Designing a minibinder against an HNH endonuclease

A leucine on a short helix sits at the centre of this site on an HNH endonuclease from Actinomycetes. Nonpolar side chains surround it, and the flanking loops offer charges and exposed backbone. Every structure and binding verdict here comes from computation, and none from experiment.

Target sequence: MVSANVLAQFTRRPPPPGERCELCGEPLPEEHRHLVDTARRSLKCSCPPCHLLFTRPGAGQGRFRAVPDRYLTDPDFTLDGEGWNRLQIPVGLAFFFRNSALDRFAAFYPSPAGATESELDPATWDAVIGSTRLAGLLEDDVEALLLHAERDRPATCTLVPIDVCYELVGRMRLHWKGFDGGSEARAALAEFFDRVASRARPLPAAAGTESARTPGGAP

Starting binder, 66 residues: NKAAREYYLDVEERFEIFELAAYEFVEAAEETGDVSEELLKLLKKRHREFKGDYENVKYVYFRRLA

Predicted structure:
């Protein structure tokens, strides 16, 4: 039987100097969970006990919300080319979240600054995306809908934790080159979506759902 | 000085939010009865550590004002 002390010596090296829980100060591993600071609209790194405390909405006067750890897809999701065009997203990617302080849906797409807020009317976002089953499950401030479309493929929509979107923005800011982002940004994006897809779990099929395929629409 | 005051007030604010959230969590857990003893033990340990850190910051700050 392998001794726990022997293995611990090789695996319990102190982590490099780095992030600490921004609530209690506890040192954190490289991969850790986050809180949303609802007042400053930023992420805070958190240790497991501090993260747990804010899983209930309104905990601590509503100052912090724990970012959940779920990735969801909807096998019945469809968004045809006309629907996508109404969103007017220039790069085949957008993420959407509901800002509880403003009581509205916000939409962003990748840009040299990392992300740019869509100028499209918020009611249009609500009409195209808000009717989806995933939008109905979306928790304010801490989750987002990640839309992705590539040429010759159906659009996908994944409900993701909001810190995933912060990672996306960071990757785009780091790798963006030229007018259209360049090959490094596209490669980073592909790797990112592969990770998201590997984590995602499908919702069960909706009970009593009829196929709504229309002529000219893609499945 | 100004930097020391800002640091102290930041630690105080974070600790007060932590205590409020911890109190609310324990109250909710008592109503449902659905929380592991291991998680409660971990929360109590973190609370003691954070409280100790906060009180040390407070002590140092107020000593510097004297």
């Amino acid at each position: 039987m392998v001794s726990a002390n022997v293995l611990a010596q090789f695996t319990r090296r102190p982590p490099p100097p780095g992030e600490r829980c921004e609530l209690c100060g506890e040192p954190l591993p490289e991969e850790h969970r986050h809180l949303v600071d609802t007042a400053r609209r930023s992420l805070k790194c958190s240790c497991p006990p501090c993260h747990l405390l804010f899983t209930r909405p309104g905990a601590g006067q509503g100052r912090f919300r724990a970012v959940p750890d779920r990735y969801l897809t909807d096998p019945d999701f469809t968004l045809d080319g006309e629907g996508w065009n109404r969103l007017q997203i220039p790069v085949g990617l957008a993420f959407f979240f509901r800002n509880s302080a403003l009581d509205r849906f916000a939409a962003f797409y990748p840009s040299p600054a990392g992300a740019t807020e869509s100028e499209l009317d918020p009611a249009t976002w609500d009409a195209v995306i808000g009717s989806t089953r995933l939008a109905g499950l979306l928790e304010d401030d801490v989750e987002a809908l990640l839309l992705h479309a590539e040429r010759d493929r159906p659009a996908t929509c994944t409900l993701v934790p909001i810190d995933v979107c912060y990672e996306l923005v960071g990757r785009m800011r780091l790798h963006w080159k030229g007018f259209d982002g360049g090959s490094e940004a596209r490669a980073a994006l592909a790797e990112f979506f592969d990770r998201v897809a590997s984590r995602a779990r499908p919702l069960p099929a909706a009970a009593g759902t009829e196929s709504a395929r229309t002529p000219g629409g893609a499945p | 000085n100004k930097a020391a005051r800002e640091y102290y007030l930041d630690v105080e604010e974070r600790f007060e939010i932590f205590e409020l959230a911890a109190y609310e969590f324990v109250e909710a857990a008592e109503e449902t009865g659905d929380v592991s003893e291991e998680l409660l033990k971990l929360l109590k340990k973190r609370h003691r550590e954070f409280k100790g850190d906060y009180e040390n910051v407070k002590y140092v700050y107020f000593r510097r004002l004297a």

That leucine is the target's L53, and both binder helix 1 and helix 2 rest against it. Each design below is compared with the parent, meaning the best design so far, and its replacements carry forward only if it becomes the new parent.

1. Problem: What does E13→Y do in binder helix 1? Solution: Predicted binding is greatly reduced. The glutamate forms a salt bridge with the target's R63, while the tyrosine design cannot be placed reliably. Losing that charge pair is a plausible cause, though the ring's bulk could also matter.

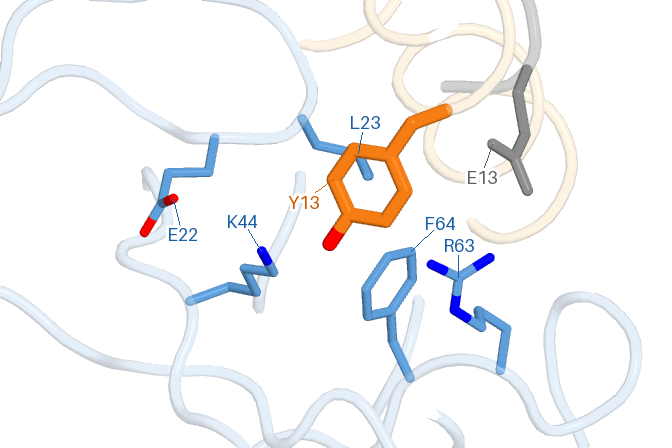
E13→Y overlaid on the parent's pose, with the old side chain gray, the new one orange, and target residues including R63 and F64 blue. In every panel, a dashed line is a polar contact in that particular model; some don't hold up in repeat predictions, and the text doesn't count them.

2. Problem: How do A28→P in helix 1 and L39→F and F50→L in helix 2 fare together? Solution: The design scores far below the parent. Originally, A28 grazes target R56, L39 meets target L52, and F50 covers target L23 and C24. Afterwards, no dependable pose emerges. Proline can disrupt a helix, but this design cannot apportion the blame.

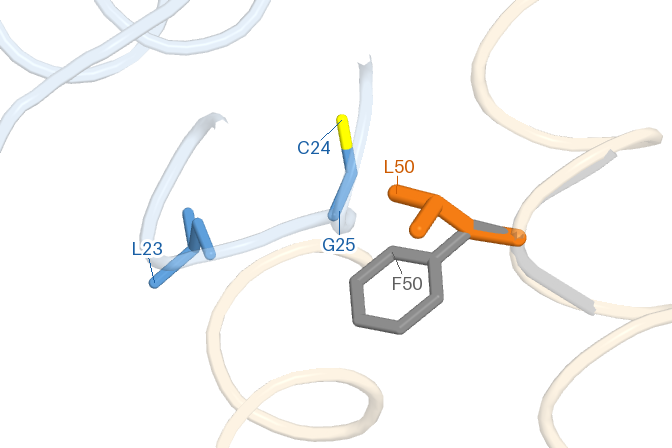
F50→L overlaid on the parent's pose, beside target L23, C24 and G25.

3. Problem: What follows from I17→V in helix 1? Solution: This is a poorer predicted binder. Valine keeps isoleucine's contacts with target F54, R63 and F64, and even adds G60. The contacts alone do not explain the drop, though the smaller side chain may fill the space less snugly.

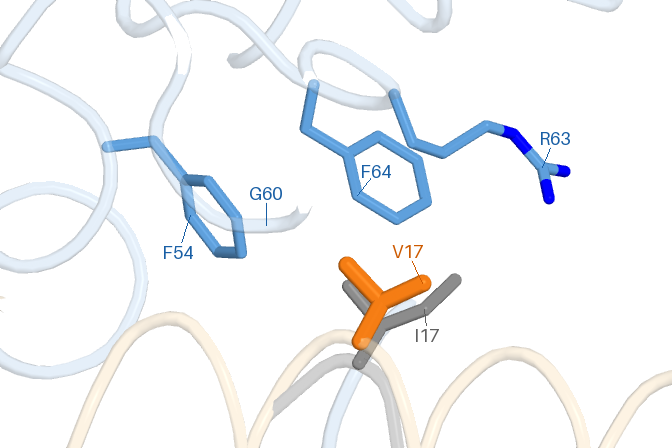
I17→V among target F54, G60, R63 and F64.

4. Problem: What about R14→K and E24→N in helix 1, with L42→A in helix 2? Solution: By the model, binding is much less likely. In the parent, R14 and E24 hydrogen-bond to the target backbone at L23 and G60 respectively, and L42 leans on target P49. The new design has no convincing placement, and any of the replacements could be responsible.

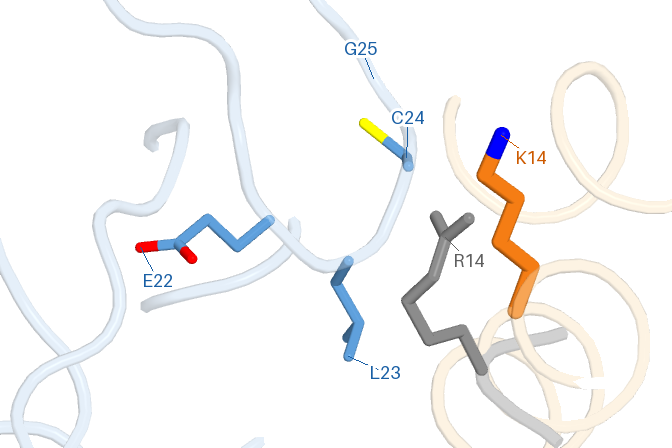
R14→K overlaid on the parent's pose, near target E22, L23, C24 and G25.

5. Problem: How does L43→V in helix 2 compare? Solution: Predicted binding is improved, and this design becomes the parent. Both side chains touch target L53, so no new partner accounts for the gain. Perhaps the compact valine lets the binder settle more comfortably around that leucine.

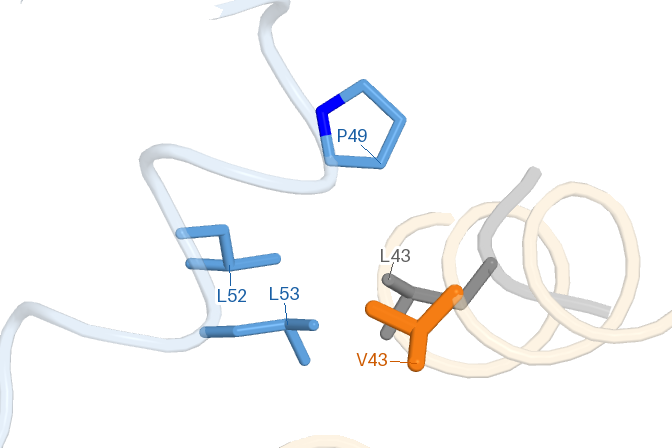
L43→V beside target P49, L52 and L53.

6. Problem: Does Y59→F in helix 2 make a difference? Solution: Predicted binding is essentially unchanged, so Y59 stays. Neither ring makes lasting contact with the target, which probably explains why removing the hydroxyl matters so little.

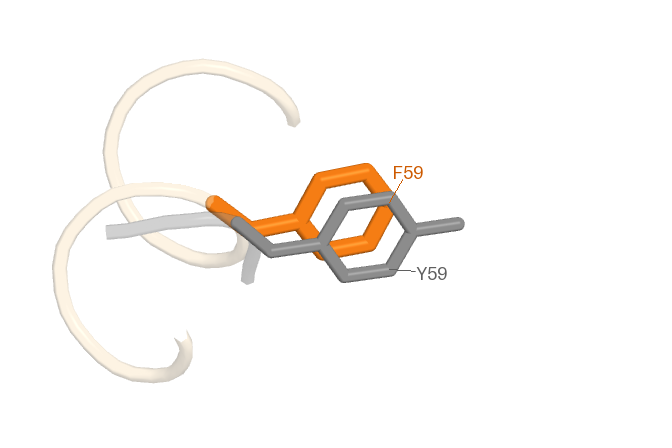
Y59→F, with no target residue near enough to draw.

7. Problem: What is the effect of D10→S in helix 1? Solution: The design scores about level with the parent and is not kept. Neither aspartate nor serine engages the target steadily, so this negative charge appears dispensable.

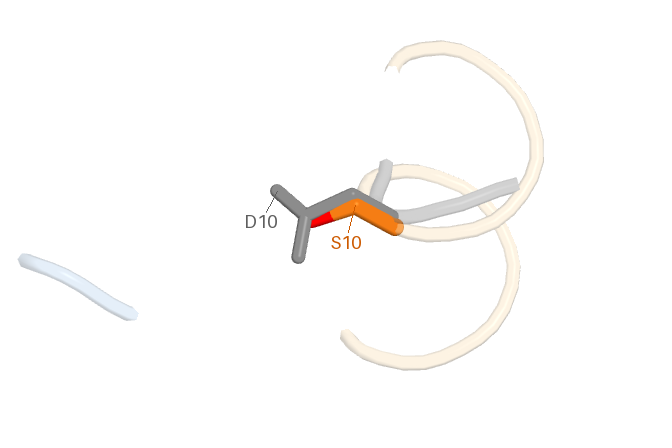
D10→S, with no target residue within drawing range.

8. Problem: Where does E24→F in helix 1 rank? Solution: It underperforms the parent in silico. Glutamate's hydrogen bond to the backbone of target G60 disappears, and the ring finds no steady partner. Binder L20 also loses touch with G60, suggesting that the polar bond helps hold this loop against the helix.

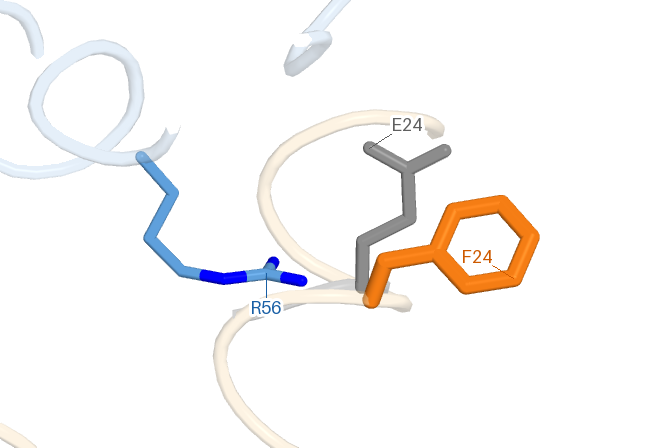
E24→F near target R56, with the parent overlaid on the new pose.

9. Problem: What happens with L42→F in helix 2? Solution: Predicted binding is reduced. Phenylalanine rests on target P49, as leucine does, and gains no other partner. The contacts leave the cause open, but a rigid ring may fit this spot less well.

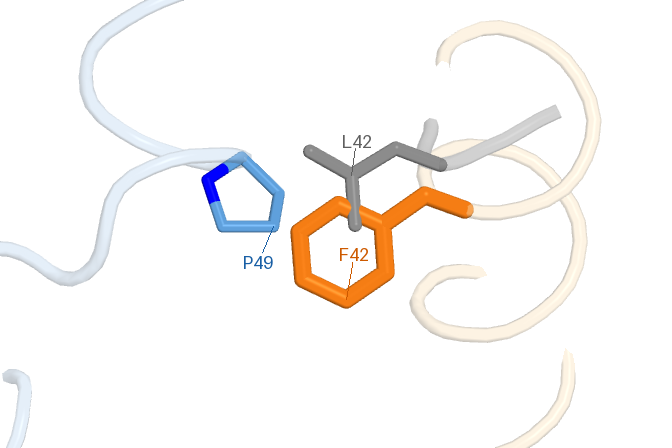
L42→F next to target P49.

10. Problem: How does the interface respond to F50→V in helix 2? Solution: The result is a far poorer predicted binder. Phenylalanine lies across target L23 and C24, whereas the valine design yields no trustworthy pose. A short, branched side chain probably cannot cover this loop as the broad ring does.

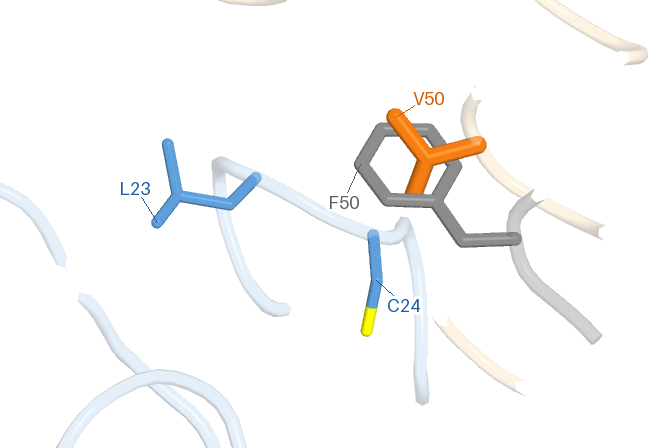
F50→V with target L23 and C24.

11. Problem: What comes of F25→V in helix 1? Solution: Predicted binding is sharply reduced. The ring spans target L52 and L53, but valine reaches only L53. Binder A22 also loses target L53, and binder R46 loses target P49. Valine's short reach or its weaker preference for helices may unsettle the wider interface.

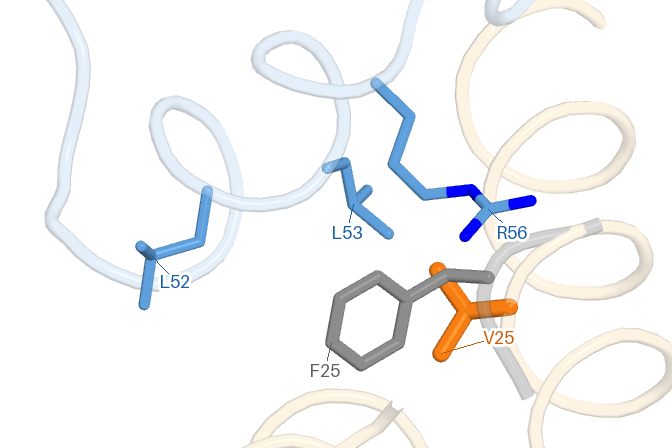
F25→V facing target L52, L53 and R56.

12. Problem: What if L20→F and A22→L in helix 1 accompany F50→A in helix 2? Solution: The combination scores far below the parent. Position 20 still meets target G60 and Q61, and position 22 target L53, but A50 only brushes target L23 and C24. Binder R14 leaves target L23 to hydrogen-bond with the backbone of neighbouring E22. Binder A21 loses target L53, while binder E13 gains a salt bridge to target R40. The missing F50 ring is a reasonable suspect, although its effect is not isolated here.

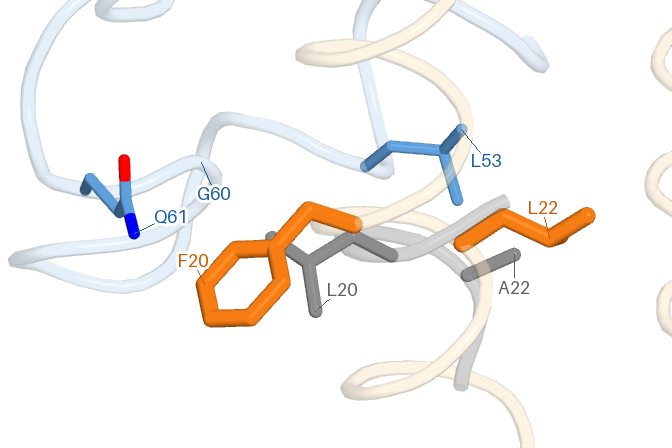
L20→F and A22→L with target L53, G60 and Q61.

13. Problem: What does F50→L do alone? Solution: This design is much less likely to bind, by the model. With the ring gone from target L23 and C24, the binder again lacks a reliable placement. Leucine and valine are both nonpolar, so hydrophobicity alone seems insufficient here. This replacement could also account for the drop in design 2, without clearing the others made there.

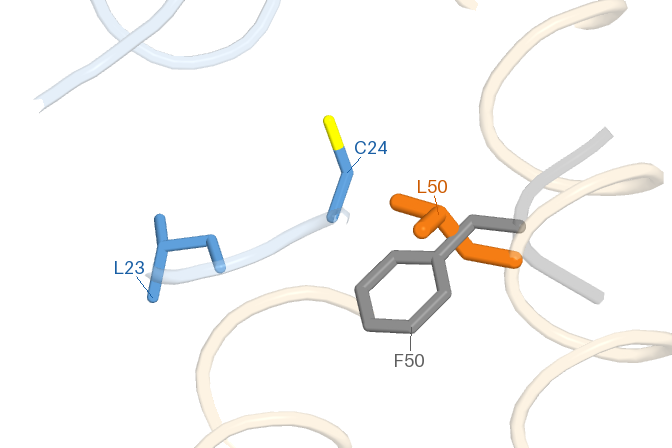
F50→L beside target L23 and C24.

14. Problem: How does R46→K in helix 2 perform? Solution: It outperforms the parent in silico and takes its place. Lysine preserves the salt bridge to target E26 and the contacts with target C24 and P49. It gives up the hydrogen bond that arginine makes to the C24 backbone in this parent, so the contacts do not explain the improvement.

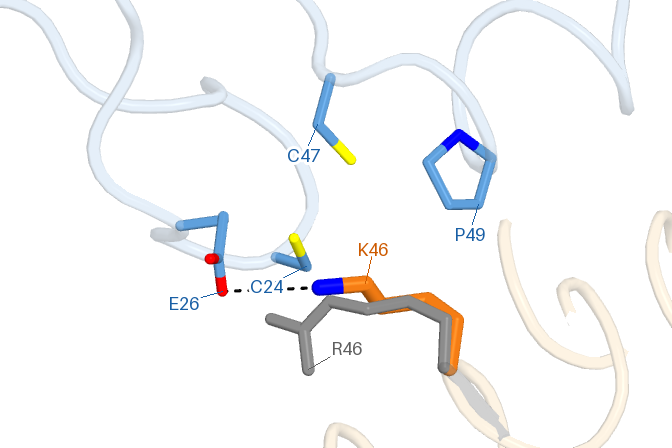
R46→K among target C24, E26, C47 and P49.

15. Problem: What do L39→D, K46→R and E49→L do together in helix 2? Solution: They give a better predicted binder, and all three carry forward. D39 still touches target L52. The restored arginine keeps the salt bridge to target E26 and lies against it, as well as against C24 and P49. Binder E49 holds a negative charge close to the likewise negative E26, whereas L49 is neutral and makes no lasting contact. Relief of that repulsion is an appealing explanation, but no design tests it separately.

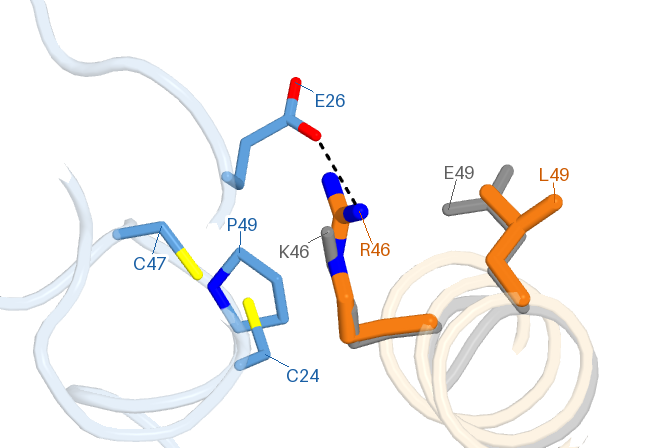
K46→R and E49→L near target C24, E26, C47 and P49.

16. Problem: How does F25→M in helix 1 fare? Solution: Predicted binding is about the same, and the parent keeps F25. Methionine loses target L52 and only skims L53. Binder A22 also loses L53, while binder A28 picks up target R56, which may compensate. Since valine fares much worse with some of the same losses, length or helix compatibility may matter more here than aromaticity.

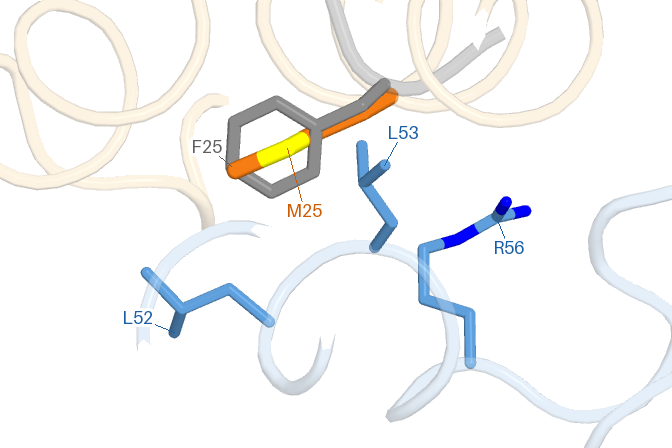
F25→M facing target L52, L53 and R56.

The best design overall is design 15, which differs from the start by L39→D, L43→V and E49→L. It is a far better predicted binder than the start, and its interface is modelled with confidence.

Final binder sequence: NKAAREYYLDVEERFEIFELAAYEFVEAAEETGDVSEEDLKLVKKRHRLFKGDYENVKYVYFRRLA

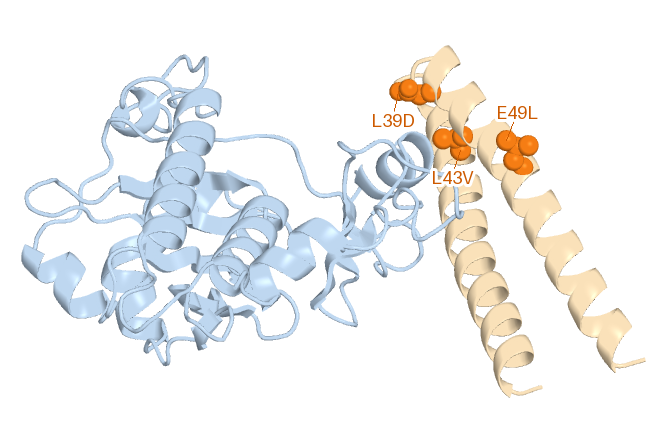
The final complex, with the target pale blue, the binder pale orange, and side chains that differ from the start as orange spheres.

For this target, the predictions favor a closely fitted nonpolar face around L53, supplied by binder F18, A21, A22, F25 and V43. They prefer valine to leucine at 43, and accept phenylalanine or methionine at 25. Nearby, binder I17 suits target F54 and F64, and binder L42 suits target P49. The clearest preference is for phenylalanine at 50, over target L23 and C24.

Around that face, the predictions favor complementary polar groups: binder E13 opposite target R63, arginine or lysine at 46 opposite target E26, and binder R14 and E24 hydrogen-bonding to the target's loop backbone. They disfavor smaller side chains at binder position 50, valine at 17 or 25, tyrosine at 13, and phenylalanine at 24 or 42. More tentatively, they suggest keeping negative charge away from target E26.